A minibinder against a Limnohabitans DUF4398 domain-containing protein

The starting design is a 94-residue minibinder that sets its second, third and fourth helices against a largely helical site on the target, a DUF4398 domain-containing protein from Limnohabitans.

Target sequence: MPMSDDHHLIETAYALHVSEHYRRASEELLHAYQRNKEANRHHEAGAYKAALHHVKLSKHHAFNAHEHLKEALVISEKISQSDASFSQRAGILGKSGLQ

Starting design: SDDDDEDFDEDELLARLRRATAAPSTVEDYVSERLAAELIKEFKGRTKAQVRRTIRRRLRALRRKRRNKDVSDEEREAFDSADAALRLILRLLD

Binder helix 2 follows the target from Leu9 to Arg24, helix 3 meets target Asp5, Asp6 and Ile10, and helix 4 reaches across target Tyr14 and His17 to Ile75. All structures and binding effects here come from evaluating computer models, not from measurement. Each mutant is made from, and compared with, the best binder so far, called the reference. Mutated residues always belong to the binder.

1. Leu35 lies against target Leu9, Thr12, Ala13 and Leu16; Glu77, Phe79 and Leu86 meet target His17, Ile10 and, faintly, Leu9. Is affinity lost or gained with arginine, aspartate, threonine and histidine in their respective places? Result: A large predicted loss. No reliable pose emerges, but a charge in Leu35's mostly nonpolar patch is a plausible cause.

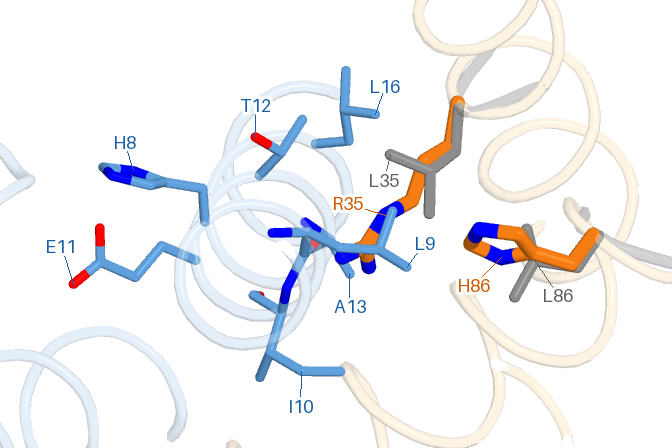
Arginine in place of Leu35 and histidine in place of Leu86, overlaid on the reference pose near target Leu9, Thr12 and Leu16, with old side chains gray, new ones orange and target residues blue. These views use one predicted model apiece and draw its polar contacts as dashes; the text follows the consensus of the predictions, so the two can differ.

2. Val31 and Arg34 contact target Leu16, Arg58 pairs with target Asp6, and Glu75 grazes target Tyr14. Does putting phenylalanine, lysine, tryptophan and arginine in their respective places sacrifice binding strength? Result: Yes, predicted strength falls sharply. The binder cannot be placed with confidence; the two bulky rings may crowd the interface.

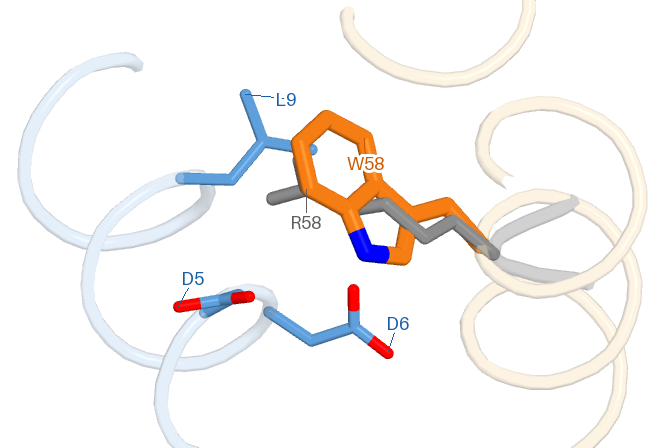
Tryptophan in place of Arg58, overlaid on the reference pose near target Asp5, Asp6 and Leu9.

3. Ala61 brushes target Asp6, and Asp73 has no lasting contact. What is the binding outcome of serine in place of Ala61 and lysine in place of Asp73? Result: A predicted improvement, and this becomes the reference. Ser61 hydrogen-bonds to target Asp6, while Lys73 forms a salt bridge with target Glu71. Giving these acidic groups partners probably helps, though neither mutation is tested alone.

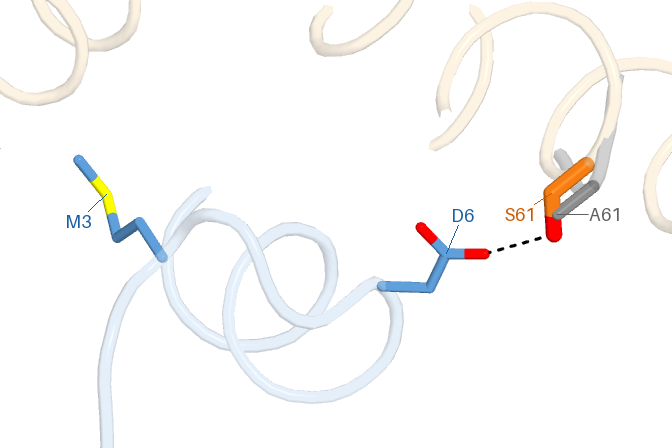
Serine in place of Ala61, beside target Met3 and Asp6.

4. Tyr30, Glu38, Leu62 and Ser81 meet target Glu20, Met3, Ile10 and His17, respectively. Does affinity fall or rise with methionine, proline, isoleucine and aspartate in their places? Result: Predicted affinity falls steeply. Ile62 loses target Ile10, while the others keep their partners. Proline, lacking a backbone hydrogen-bond donor, may also strain helix 2.

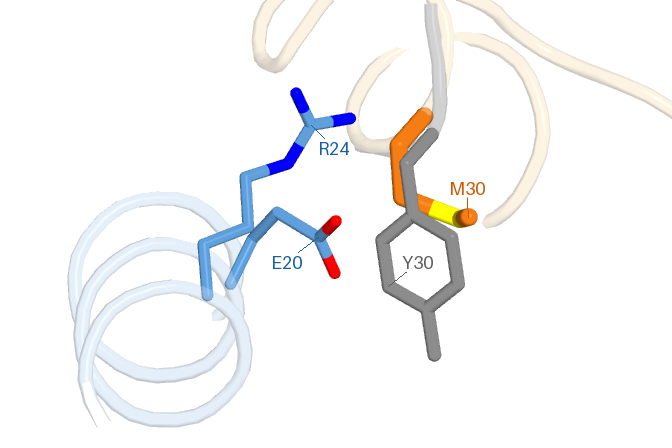
Methionine in place of Tyr30, beside target Glu20 and Arg24.

5. The backbone of loop residue Ser25 hydrogen-bonds to target Arg24, and Leu86 skims target Leu9. Do histidine in place of Ser25 and methionine in place of Leu86 cost binding strength? Result: Yes, modelled strength drops. Both contacts persist and binder Arg58 regains a bond to target Asp5, so the contacts leave the drop unexplained.

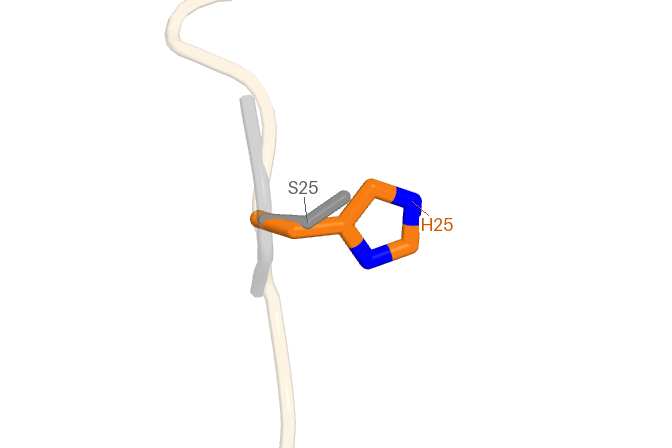
Histidine in place of Ser25, with no target residue close enough to draw.

6. Glu38 rests on target Met3, Glu42 bonds to the target backbone at Met3 and Ser4, and Ser81 bonds to target His17. What comes of leucine, serine and proline in their respective places? Result: A reduction in predicted binding. Leu38 only grazes the target, Ser42 disengages, and Pro81 touches target His17 without bonding. Lost hydrogen bonds and a proline within helix 4 could both contribute.

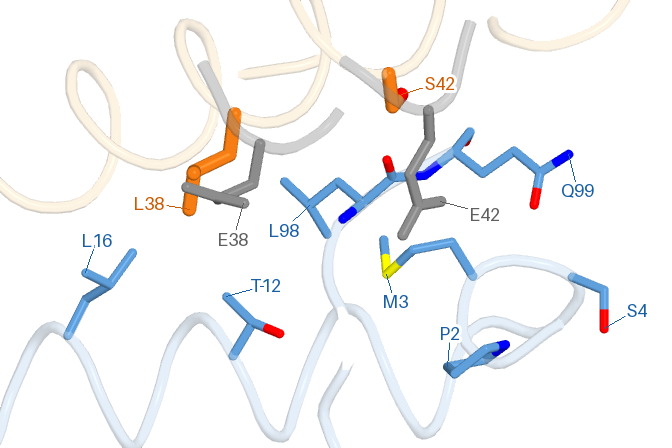
Serine in place of Glu42 and leucine in place of Glu38, near target Met3, Ser4, Thr12 and Leu16.

7. Val31 sits on target Leu16 and His17, Ser61 and Lys65 hold target Asp6, and Glu75 brushes target Tyr14. Is affinity lost or gained with alanine in place of both Val31 and Ser61, tyrosine in place of Lys65 and leucine in place of Glu75? Result: Computed affinity is lost. Ala31 keeps its neighbours, and Tyr65 and Leu75 settle against target Ile92 and Tyr14. Losing the hydrogen bond and salt bridge to target Asp6 likely outweighs this packing.

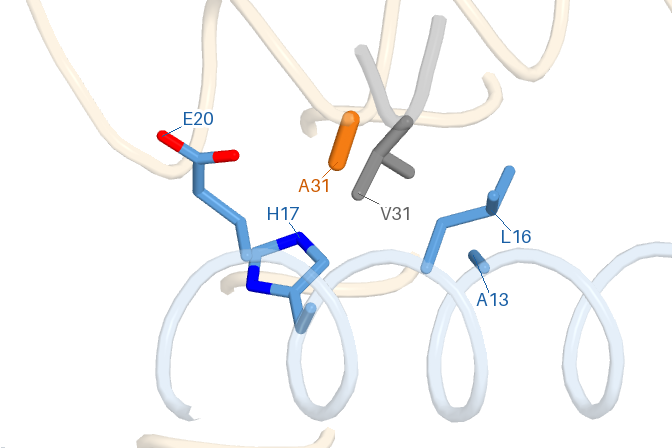
Alanine in place of Val31, near target Ala13, Leu16 and His17.

8. Val31 contacts target Leu16 and His17, and Phe79 covers target Ile10. Do tryptophan in place of Val31 and valine in place of Phe79 sacrifice strength? Result: Yes, a great deal, by prediction. No dependable pose is found. Tryptophan may be too large for its site, and valine may cover less than the ring it replaces.

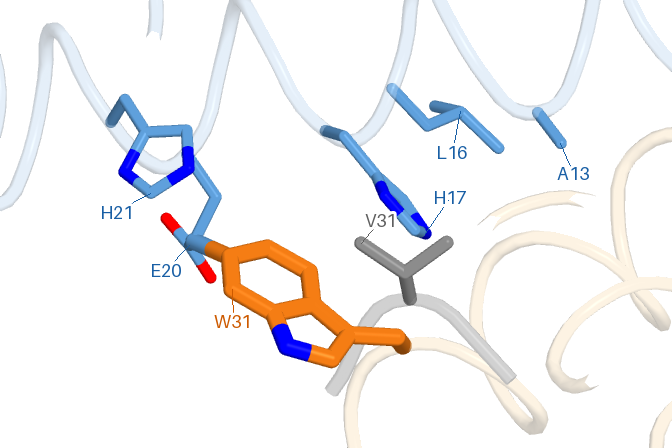
Tryptophan in place of Val31, near target Leu16, His17 and Glu20.

9. Glu38 touches target Met3, and Leu86 just reaches target Leu9. What is the outcome of aspartate in place of Glu38 and arginine in place of Leu86? Result: A large reduction in predicted binding. Arg86 gains a salt bridge to target Asp6, but Asp38 loses contact and binder Leu62 leaves target Ile10. Arginine may disturb nonpolar packing that suits leucine.

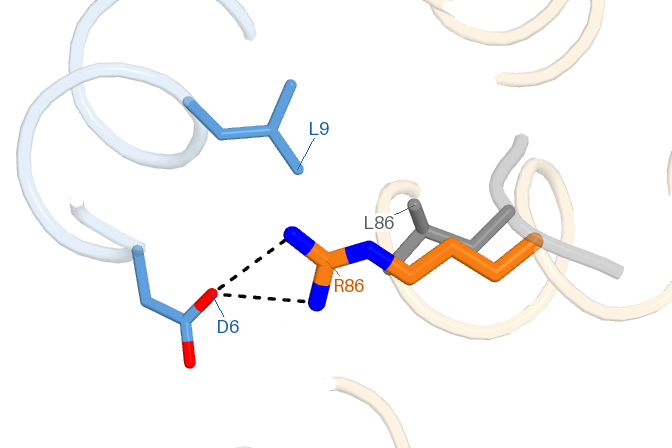
Arginine in place of Leu86, beside target Asp6 and Leu9.

10. Arg16 has no stable target partner; Tyr30, Glu38 and Ala82 meet target Glu20, Met3 and Leu9. Is affinity lost or gained with lysine, valine, glutamine and valine in their respective places? Result: A predicted gain, making this the reference. Lys16 stays free, Val30 keeps target Glu20, and Gln38 skims target Thr12 and Leu16. Val82 may fill the space beside target Leu9 better than alanine, though its share is not isolated.

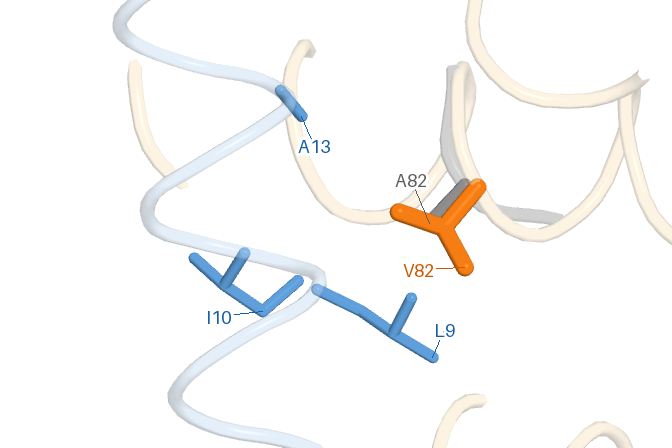
Valine in place of Ala82, near target Leu9, Ile10 and Ala13.

11. Glu10 and Lys16, on helix 1, make no persistent target contact. Does isoleucine in place of each sacrifice strength? Result: No, predicted strength is roughly preserved, and the reference stays. Neither isoleucine engages the target, which probably explains the indifference.

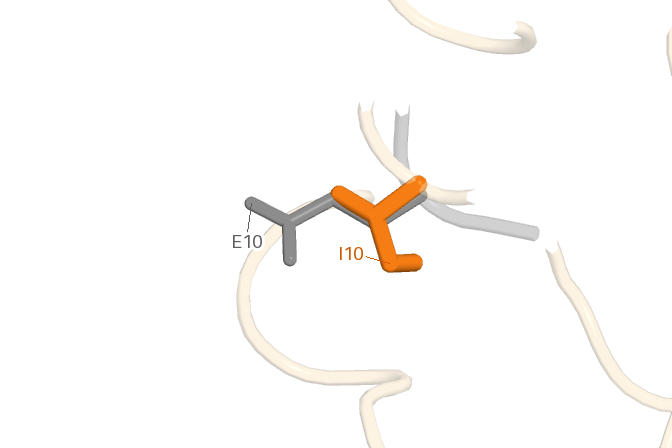
Isoleucine in place of Glu10, with no target residue near enough to show.

12. Phe8 lies off the interface, Ser25 bonds through its backbone to target Arg24, and Arg58 now leans on target Leu9. What is the outcome of valine, threonine and asparagine in their respective places? Result: An improvement in computed binding, carried forward as the reference. Val8 and Thr25 behave like their predecessors. Asn58 hydrogen-bonds to the target backbone at Ser4 and Asp6, and binder Glu42 gains bonds to target Ser4. A short amide seems suited to this exposed backbone, though the other mutations may contribute.

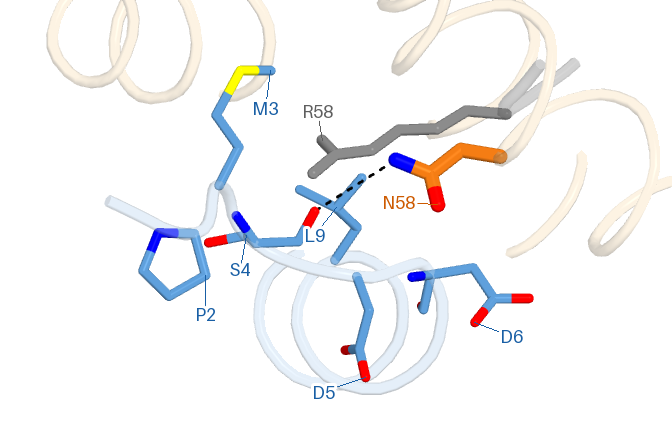
Asparagine in place of Arg58, near target Ser4, Asp5 and Asp6.

13. Leu35 contacts target Thr12 and Leu16, Glu74 lies against target Glu71, Val74 and Ile75, and Phe79 covers target Ile10. Does affinity fall or rise with glutamate, threonine and isoleucine in their respective places? Result: Predicted affinity falls sharply. Thr74 removes a repulsion between acids, but Glu35 keeps only target Leu16, Ile79 shifts to target Tyr14, and binder Lys65 and Lys73 lose their salt bridges. As in mutant 1, charge at position 35 is a suspect.

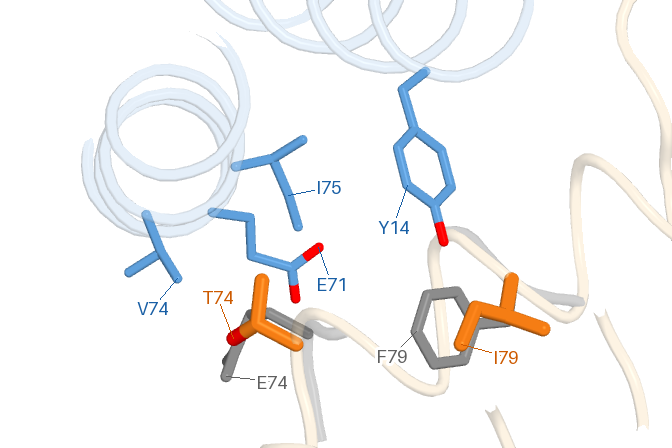
Threonine in place of Glu74 and isoleucine in place of Phe79, with the reference overlaid on the new pose near target Tyr14, Glu71 and Ile75.

14. Lys65 pairs with target Asp6, Glu74 and Glu77 sit near the like-charged target Glu71, and Phe79 meets target Ile10. Do asparagine, aspartate, serine and arginine in their respective places cost strength? Result: Yes, expected strength declines. Ser77 escapes the repulsion, Asp74 retains it, and Arg79 still touches target Ile10. The salt bridge lost at Asn65 and a charge beside that nonpolar residue are likely costs.

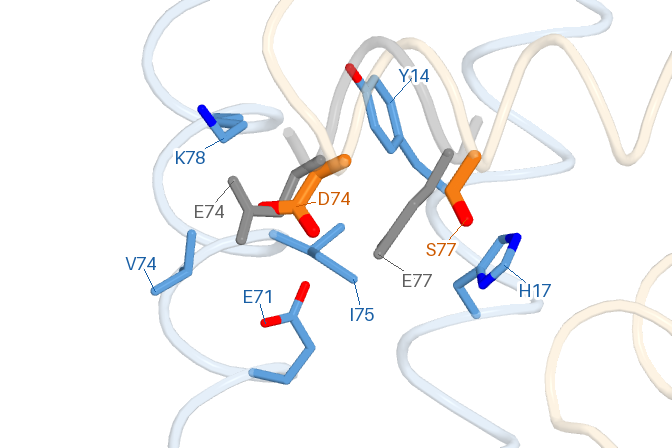
Aspartate in place of Glu74 and serine in place of Glu77, near target His17, Glu71, Ile75 and Lys78.

15. Val31 rests on target Leu16 and His17, and Leu39 on target Leu9. What comes of phenylalanine in place of Val31 and methionine in place of Leu39? Result: A large reduction in modelled binding. Both keep their partners and Phe31 adds target Glu20, but binder Thr25, Val27 and Val30 lose contacts. The ring may wedge the start of helix 2 away.

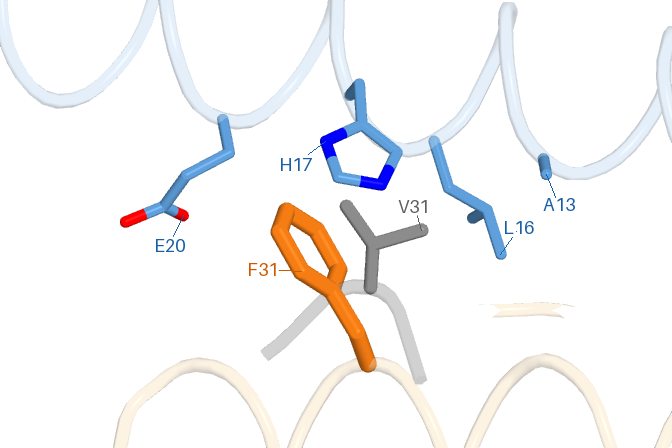
Phenylalanine in place of Val31, near target Leu16, His17 and Glu20.

16. Val27 nestles among target Glu20, His21 and Arg24; Glu28 grazes target His17; Phe43 and Phe79 cover target Met3 and Ile10. Is affinity lost or gained with threonine, isoleucine, methionine and serine in their respective places? Result: A predicted loss. Met43 keeps its partner, but Thr27 and Ile28 disengage and Ser79 scarcely reaches target Ile10. Hydroxyl groups probably serve these packing sites poorly.

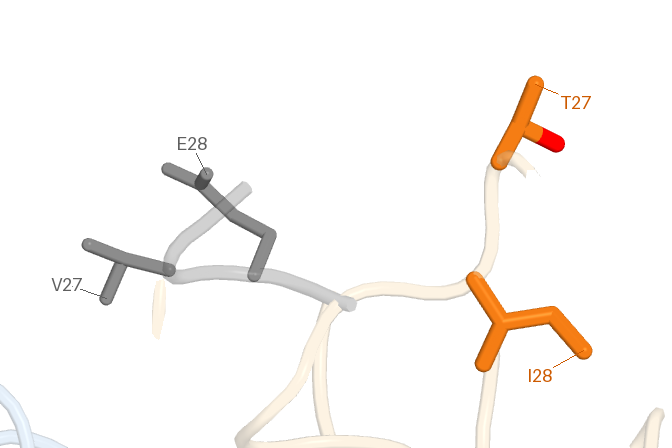
Threonine in place of Val27 and isoleucine in place of Glu28, with the reference overlaid on the new pose and no target residue close enough to draw.

The best design is mutant 12, which includes the mutations of mutants 3 and 10 and is predicted to bind far better than the start.

Final design: SDDDDEDVDEDELLAKLRRATAAPTTVEDVVSERLAAQLIKEFKGRTKAQVRRTIRRNLRSLRRKRRNKDVSKEEREAFDSVDAALRLILRLLD

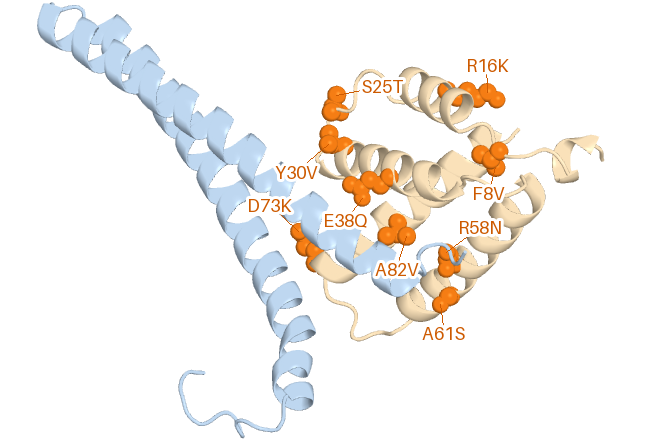
The final complex, with the target pale blue, the binder pale orange and side chains that differ from the start as orange spheres.

Because mutations come in groups, preferences at single positions are inferences. The predictions favor a closely fitted nonpolar centre: binder Val27, Val31, Leu35, Leu39, Leu62, Phe79 and Val82 along the target helix bearing Leu9, Ile10 and Leu16. Around it they favor polar partners: binder Glu42 and Asn58 for the target's N-terminal backbone, Ser61 and Lys65 for target Asp6, Ser81 for target His17, and Lys73 for target Glu71. They disfavor aromatic bulk at binder position 31, either charge at 35, proline within the contacting helices, replacing Phe79 or Leu86, and stripping target Asp6 of its partners.